The target was prefoldin subunit beta from a Candidatus Aenigmatarchaeota archaeon.

Target sequence: MMTDQEQAQLVGQAQSYQQQMQNFMVQKETLNMQLMEVKKAIEDLEGTNDAEVYKISGPLLIKTKQADAQKELKEKQELLEARVKNIDKKETQIKEKIEEIREKLTKGSGASAG

Starting nanobody, numbered sequentially along the chain: QVQLVESGGGLVQPGGSLRLSCAASGFTLSFYNNYWVRQAPGKGPEWLSHMSDFDGSTKYTDSVKGRFTISRDNAKNTLYLQMNSLKPDDTAVYYCVAGDDEDNKLQYWGQGTQVTVSS

This is the structural model for those sequences.
């Protein structure tokens, strides 16, 4: 049987996890946009015959070898993909936590409210 | 409600050891960067140690490297700082911090625990 105070604590916890979930969803959206940009750059780089390209570094354009640029972009792609997977794992774990709390609220409230 | 609660501080002699604990509730520690920060009287905060939210890798400031070890028990949702070879200069309030690295917009701080290293 669950007290009103215990119910309030569980509701507060669920709200905190829901906010954390939304924060991670926004982070994932940003990472996916960056990943899309990197994939497009790799595709464009593979379509060029030039041995040298320019990369933007803050206020500078830096001349670099195509092969070095491709390696750098592939490494960035791998890093971004790993970060997205890490957020997917966090989202899954938060969903499970919210469901556990929801089940406690339903079981404690529904079973004892009669 | 999000909370970080430090414990394990106290008085210890030079050369001694302490283990600080930081219990988190309302959020999962491993989802965020975890830090230990200390503040001595009259000084600004010193960020001692970092555990990455990405891969759990650790970093230390030079003043504590080799003497302090950050660790985490995910099942207990608890962060630790093992402090060995303590010196009087380590006297400070120690804080547990969890946060998002992006623009430092989200940081949760504990209340702090006092560590005093004295004869």

All structures and binding effects here were computed, and only experiments could confirm them.

## Variant 1: positions 28, 54 and 102

Mutating threonine 28 to alanine, phenylalanine 54 to isoleucine and glutamate 102 to glutamine gave a nanobody predicted to bind more weakly than the starting design. It had no reliable pose, so its new contacts were unknown. Of the original residues, only Phe54 in CDR2 had held steady contacts, lying against the target's helical residues Leu79, Ala82, Arg83 and Asn86. Isoleucine may have covered that patch less well than a flat ring, although the mutation was not tested alone.

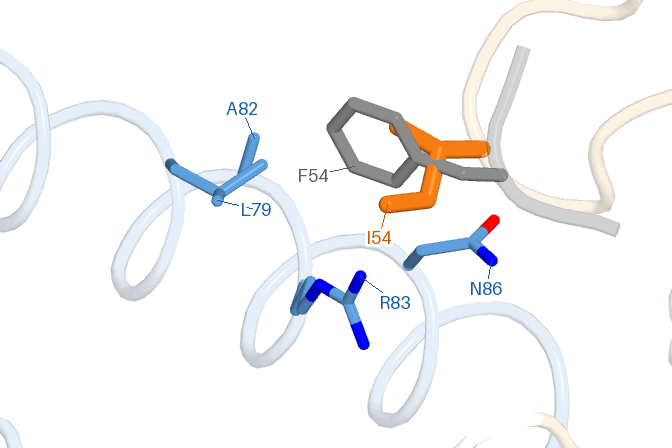
Phenylalanine 54 to isoleucine beside the target's Leu79, Ala82, Arg83 and Asn86, with the old side chain gray, the new one orange and target residues blue. Only one of the repeated predictions is pictured each time, with dashes for its possible hydrogen bonds; only those that persist from model to model count as bonds in the text.

## Variant 2: positions 28, 53 and 102

With threonine 28 changed to asparagine, aspartate 53 to proline and glutamate 102 to alanine, the nanobody was predicted to bind much more weakly and could not be placed with confidence. Asp53 in CDR2 had formed a salt bridge with the target's Lys90. Proline carries no charge and constrains the backbone, which made it the likeliest cause among the three mutations.

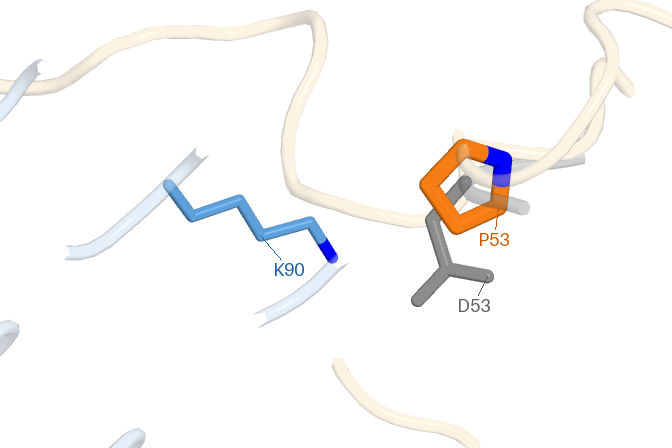
Aspartate 53 to proline near the target's Lys90, with the variant laid onto the earlier pose.

## Variant 3: positions 27, 31 and 32

This variant changed phenylalanine 27 to tyrosine, phenylalanine 31 to isoleucine and tyrosine 32 to tryptophan, all in CDR1. It was predicted to bind far more weakly, with no dependable pose. The binder's Phe27 had only grazed the target, but Phe31 had rested against the target's Phe24, Lys90, Gln93 and Ile94, with a backbone hydrogen bond to Lys90. Tyr32 had also touched Phe24 and hydrogen-bonded to the target's Gln20. Losing the ring at 31 or the hydroxyl at 32 could each have been costly.

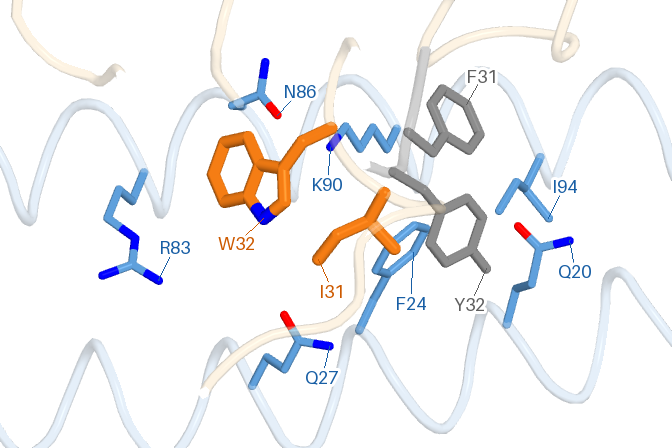
Phenylalanine 31 to isoleucine and tyrosine 32 to tryptophan, with target residues including Gln20, Phe24, Lys90 and Ile94.

## Variant 4: positions 31 and 54

Phenylalanine 31 to glutamate, paired with phenylalanine 54 to glutamine, produced a design predicted to bind much more weakly. Its position on the target was uncertain. Both rings had covered nonpolar surface, around the target's Phe24 and Ile94 for one and Leu79 and Ala82 for the other. Polar replacements probably suited those patches poorly.

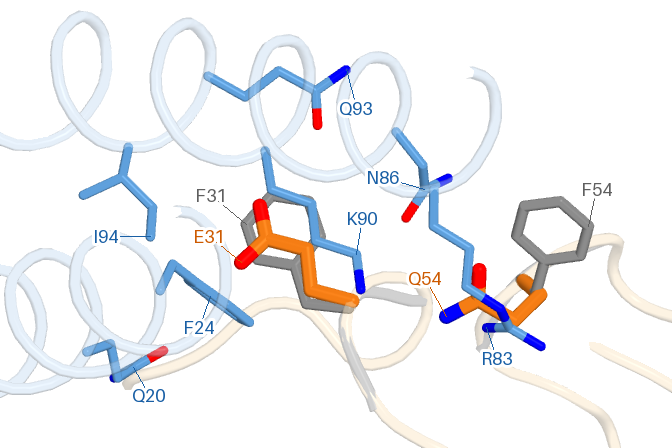
Phenylalanine 31 to glutamate and phenylalanine 54 to glutamine, overlaid on the earlier pose near the target's Phe24, Arg83, Asn86, Lys90 and Ile94.

## Variant 5: positions 26, 31 and 100

After glycine 26 was mutated to glutamine, phenylalanine 31 to tyrosine and aspartate 100 to serine, the nanobody was predicted to bind more weakly, again without a trustworthy pose. The backbone of Gly26 had hydrogen-bonded to the target's Gln20, and Asp100 in CDR3 to the target's Gln27. Tyrosine added a hydroxyl to a ring that had sat in partly nonpolar surroundings. Any of the changes could have contributed, and the starting design remained the current lead.

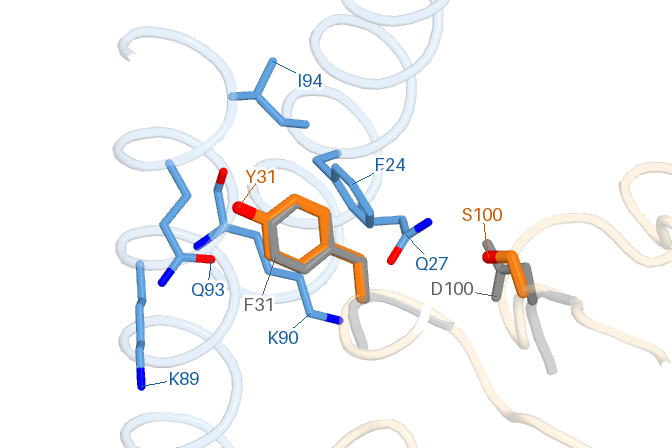
Phenylalanine 31 to tyrosine and aspartate 100 to serine, overlaid on the earlier pose near the target's Phe24, Gln27, Lys90 and Ile94.

## Variant 6: position 27

The single mutation phenylalanine 27 to methionine was predicted to make the nanobody bind more tightly. Phe27 had only brushed the target's Tyr17 and Gln20. Met27 formed a backbone hydrogen bond to Tyr17, and the neighboring binder residue Thr28 gained a hydrogen bond to it too. Since neither bond involved the methionine side chain, its flexibility may have helped by letting CDR1 settle against the helix. This variant became the current lead.

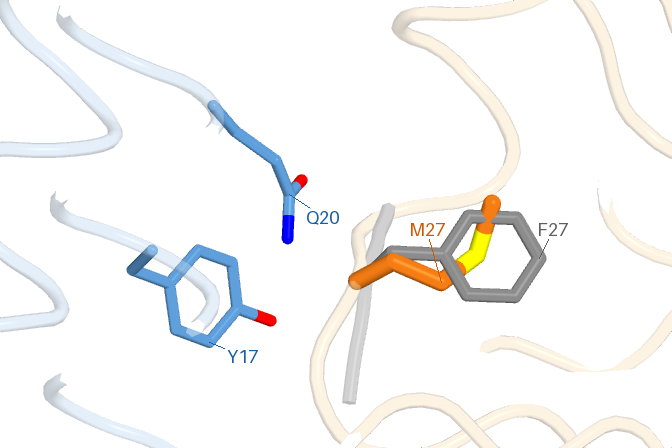
Phenylalanine 27 to methionine beside the target's Tyr17 and Gln20.

## Variant 7: positions 28 and 102

Changing threonine 28 to methionine and glutamate 102 to aspartate left the nanobody predicted to bind about as tightly as the current lead. Position 28 traded its hydrogen bond with the target's Tyr17 for packing against the target's Lys97, and position 102 gave up a faint contact with the target's Leu31. Gains and losses may have balanced, and neither mutation was kept.

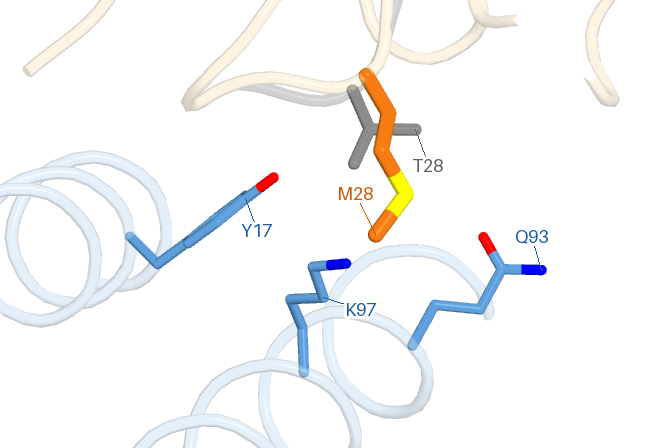
Threonine 28 to methionine near the target's Tyr17, Gln93 and Lys97.

## Variant 8: position 31

With only phenylalanine 31 mutated to aspartate, the design was predicted to bind far more weakly, and no convincing pose emerged. The target's Lys90 might have seemed a good partner for an acid, but the ring had also covered the target's Phe24 and Ile94. A short, charged side chain probably left that surface unfilled and was costly to bury.

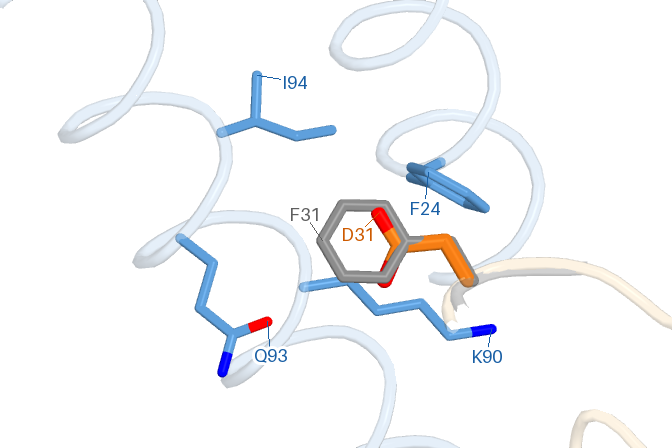
Phenylalanine 31 to aspartate, overlaid on the earlier pose among the target's Phe24, Lys90, Gln93 and Ile94.

## Variant 9: positions 31, 32 and 54

Phenylalanine 31 to tyrosine, tyrosine 32 to glycine and phenylalanine 54 to threonine together gave a variant predicted to bind much more weakly. It could not be positioned reliably. Glycine removed the side chain that had engaged the target's Gln20 and Phe24, while threonine offered little to cover the target's Leu79, Ala82 and Arg83. With all three aromatic contacts altered, no single cause could be assigned.

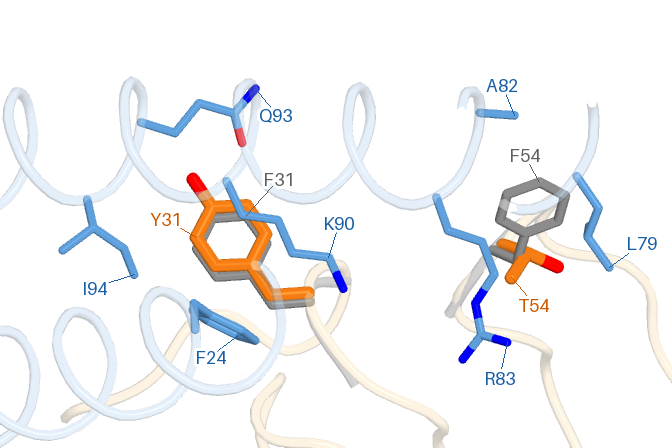
Phenylalanine 31 to tyrosine and phenylalanine 54 to threonine, overlaid on the earlier pose near the target's Phe24, Leu79, Ala82, Arg83 and Ile94.

## Variant 10: positions 26 and 27

A variant carrying glycine 26 to tyrosine and methionine 27 to tyrosine was predicted to bind more weakly. Tyr26 kept the backbone hydrogen bond to the target's Gln20, added one to Ser16 and leaned on Gln13. However, binder residues 27 and 28 lost their hydrogen bonds to the target's Tyr17, and the binder's Gln1 lost its backbone bond to the target's Gly12. Tyr27 made only glancing contact, as Phe27 had, suggesting that a ring fitted poorly there.

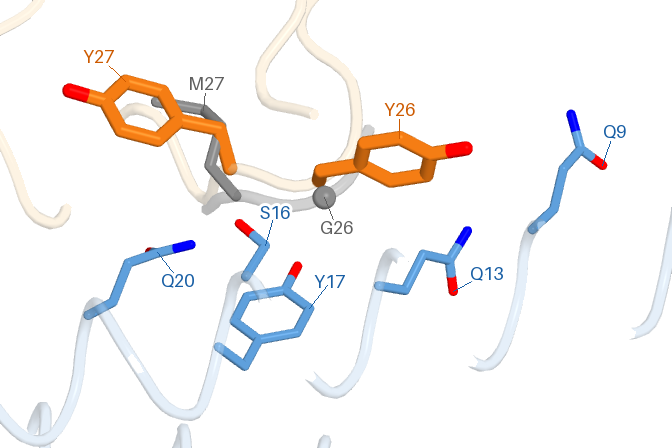
Glycine 26 to tyrosine and methionine 27 to tyrosine beside the target's Gln9, Gln13, Ser16, Tyr17 and Gln20.

## Variant 11: position 31

On its own, phenylalanine 31 to tyrosine yielded a nanobody predicted to bind far more weakly, with no credible pose. The only addition was a hydroxyl, which may have lacked room or a hydrogen-bond partner where the ring met the target's Phe24, Lys90, Gln93 and Ile94. This mutation could have contributed to the outcomes of variants 5 and 9.

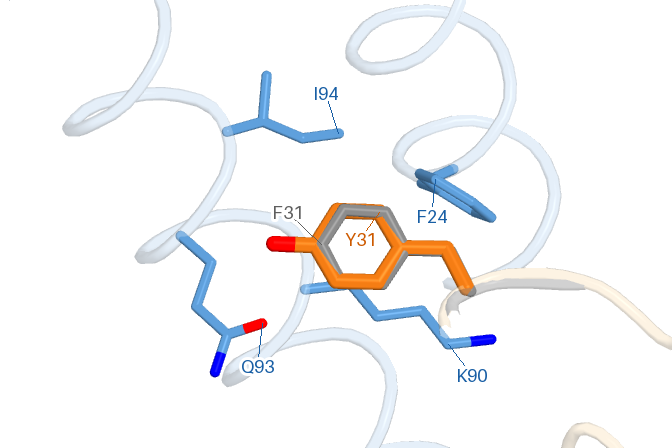
Phenylalanine 31 to tyrosine, overlaid on the earlier pose among the target's Phe24, Lys90, Gln93 and Ile94.

## Variant 12: position 26

Glycine 26 to proline made essentially no difference to how tightly the nanobody was predicted to bind. Pro26 nestled against the target's Gln13 and Tyr17, with backbone hydrogen bonds to Ser16 and Gln20, and this may have offset losses nearby. The same bonds to the target's Gly12 and Tyr17 disappeared as in variant 10, so their loss alone probably did not explain that result. Variant 6 remained the current lead.

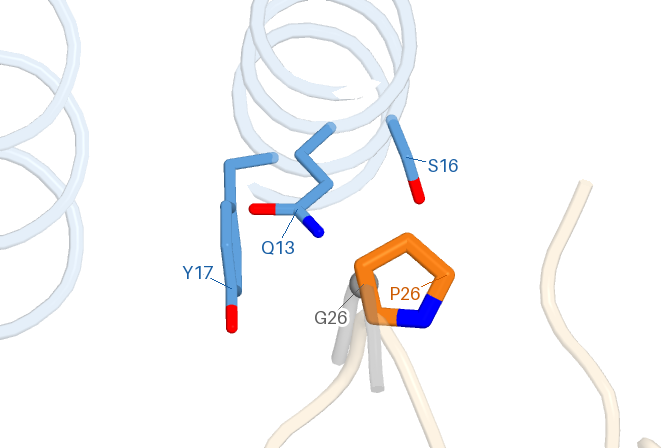
Glycine 26 to proline beside the target's Gln13, Ser16 and Tyr17.

## Variant 13: positions 28 and 31

When threonine 28 was changed to asparagine and phenylalanine 31 to tryptophan, the design was predicted to bind more tightly. Trp31 kept the phenylalanine's contacts, reached the target's Tyr17 and hydrogen-bonded to the target's Gln93. An indole offers a broader face and a ring NH, in a different geometry from tyrosine's hydroxyl. In CDR3, Asp100 gained a hydrogen bond to the target's Asn23, and Leu106 came to rest on the target's Gln20.

Asn28 only skimmed the target's Gln93 and Lys97. Binder residues 27 and 28 lost their bonds to Tyr17, as did Gln1 to the target's Gly12. Tryptophan therefore seemed the likelier source of the gain, though it was not isolated. Both mutations entered the current lead.

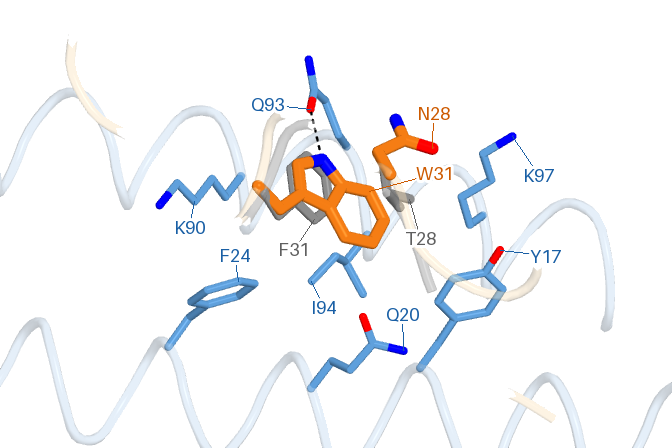
Phenylalanine 31 to tryptophan and threonine 28 to asparagine, with target residues including Tyr17, Phe24, Lys90, Gln93, Ile94 and Lys97.

## Variant 14: positions 30, 32 and 53

Serine 30 to threonine, tyrosine 32 to phenylalanine and aspartate 53 to asparagine resulted in a nanobody predicted to bind much more weakly. Its pose was unresolved. Ser30 had scarcely met the target, but the other mutations removed the hydroxyl available to the target's Gln20 and the charge paired with the target's Lys90. Side-chain shapes changed little, which suggested that at least one of these polar interactions mattered.

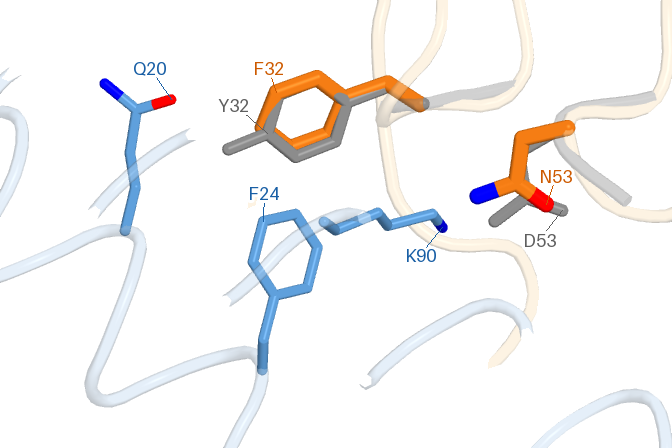
Aspartate 53 to asparagine and tyrosine 32 to phenylalanine, overlaid on the earlier pose near the target's Gln20, Phe24 and Lys90.

## Variant 15: positions 27, 31 and 105

This variant returned methionine 27 to phenylalanine and tryptophan 31 to phenylalanine, and changed lysine 105 to leucine. It was predicted to bind far more weakly. Position 31 lost its contact with the target's Tyr17 and its hydrogen bond to Gln93, and the CDR3 contacts gained in variant 13 vanished. Position 27 touched the target lightly with either residue, and position 105 had no steady contact. The pattern supported a role for Trp31 without separating it from the other mutations.

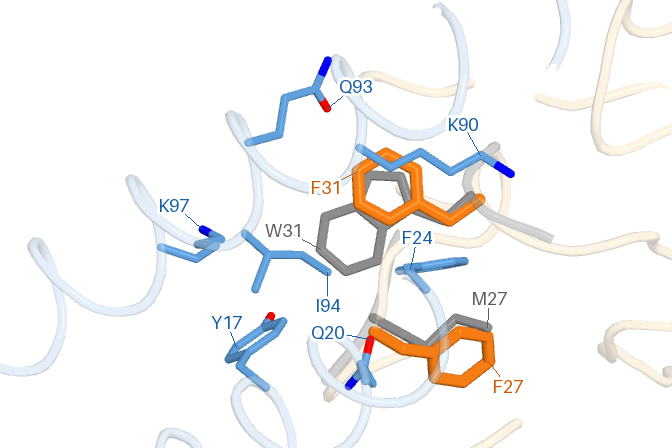
Tryptophan 31 to phenylalanine and methionine 27 to phenylalanine, with target residues including Tyr17, Gln20, Phe24, Gln93 and Ile94.

## Variant 16: positions 100, 106 and 108

Mutating aspartate 100 to methionine, leucine 106 to glutamine and tyrosine 108 to phenylalanine, all in CDR3, gave a design predicted to bind more tightly. Met100 replaced hydrogen bonds to the target's Asn23 and Gln27 with packing against those residues and Phe24. Gln106 stayed against Asn23 but left the target's Gln20, where Phe108 now packed and Tyr108 had hardly reached. Close packing may have been worth more here than hydrogen bonds that compete with water, although the credit could not be divided. All three mutations were kept.

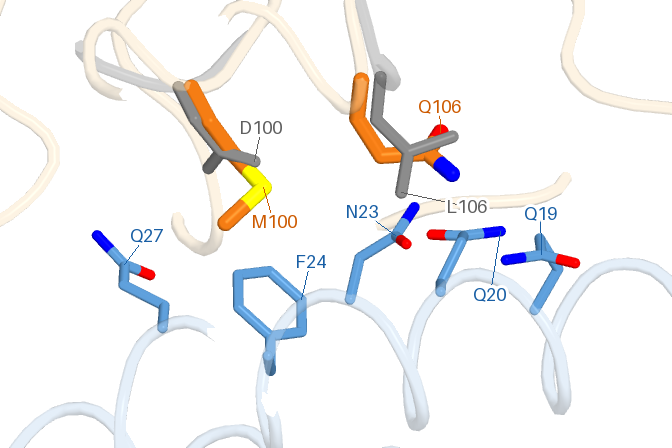
Aspartate 100 to methionine and leucine 106 to glutamine beside the target's Gln19, Gln20, Asn23, Phe24 and Gln27.

## The resulting design

Variant 16 was the best overall, with a confidently modelled interface, and was predicted to bind much more tightly than the start. It carried the mutations to Met27, Asn28, Trp31, Met100, Gln106 and Phe108.

Final sequence: QVQLVESGGGLVQPGGSLRLSCAASGMNLSWYNNYWVRQAPGKGPEWLSHMSDFDGSTKYTDSVKGRFTISRDNAKNTLYLQMNSLKPDDTAVYYCVAGMDEDNKQQFWGQGTQVTVSS

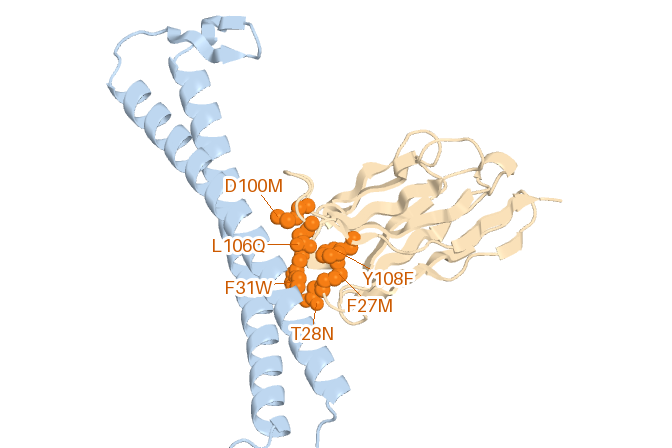
The final complex, with the target pale blue, the binder pale orange and side chains that differ from the start shown as orange spheres.

## What the target wanted from a binder

The predictions favored a large aromatic side chain at binder position 31, preferably tryptophan, covering the target's Tyr17, Phe24, Lys90 and Ile94 and hydrogen-bonding to Gln93. They also favored keeping Tyr32 against the target's Gln20 and Phe24, a negative charge at 53 for Lys90, and a phenyl ring at 54 over Leu79, Ala82, Arg83 and Asn86. The evidence for those three came only from combined mutations.

In CDR3, the favored combination was Met100, Gln106 and Phe108, packing along the target's helix from Gln20 to Gln27. Methionine was preferred at 27. Position 26 kept its backbone bond to Gln20 as either glycine or proline, and position 28 appeared tolerant.

The predictions argued most clearly against aspartate or tyrosine at 31. More tentatively, they disfavored glutamate or isoleucine there, a ring at 27, and losing the hydroxyl at 32, the charge at 53 or the ring at 54.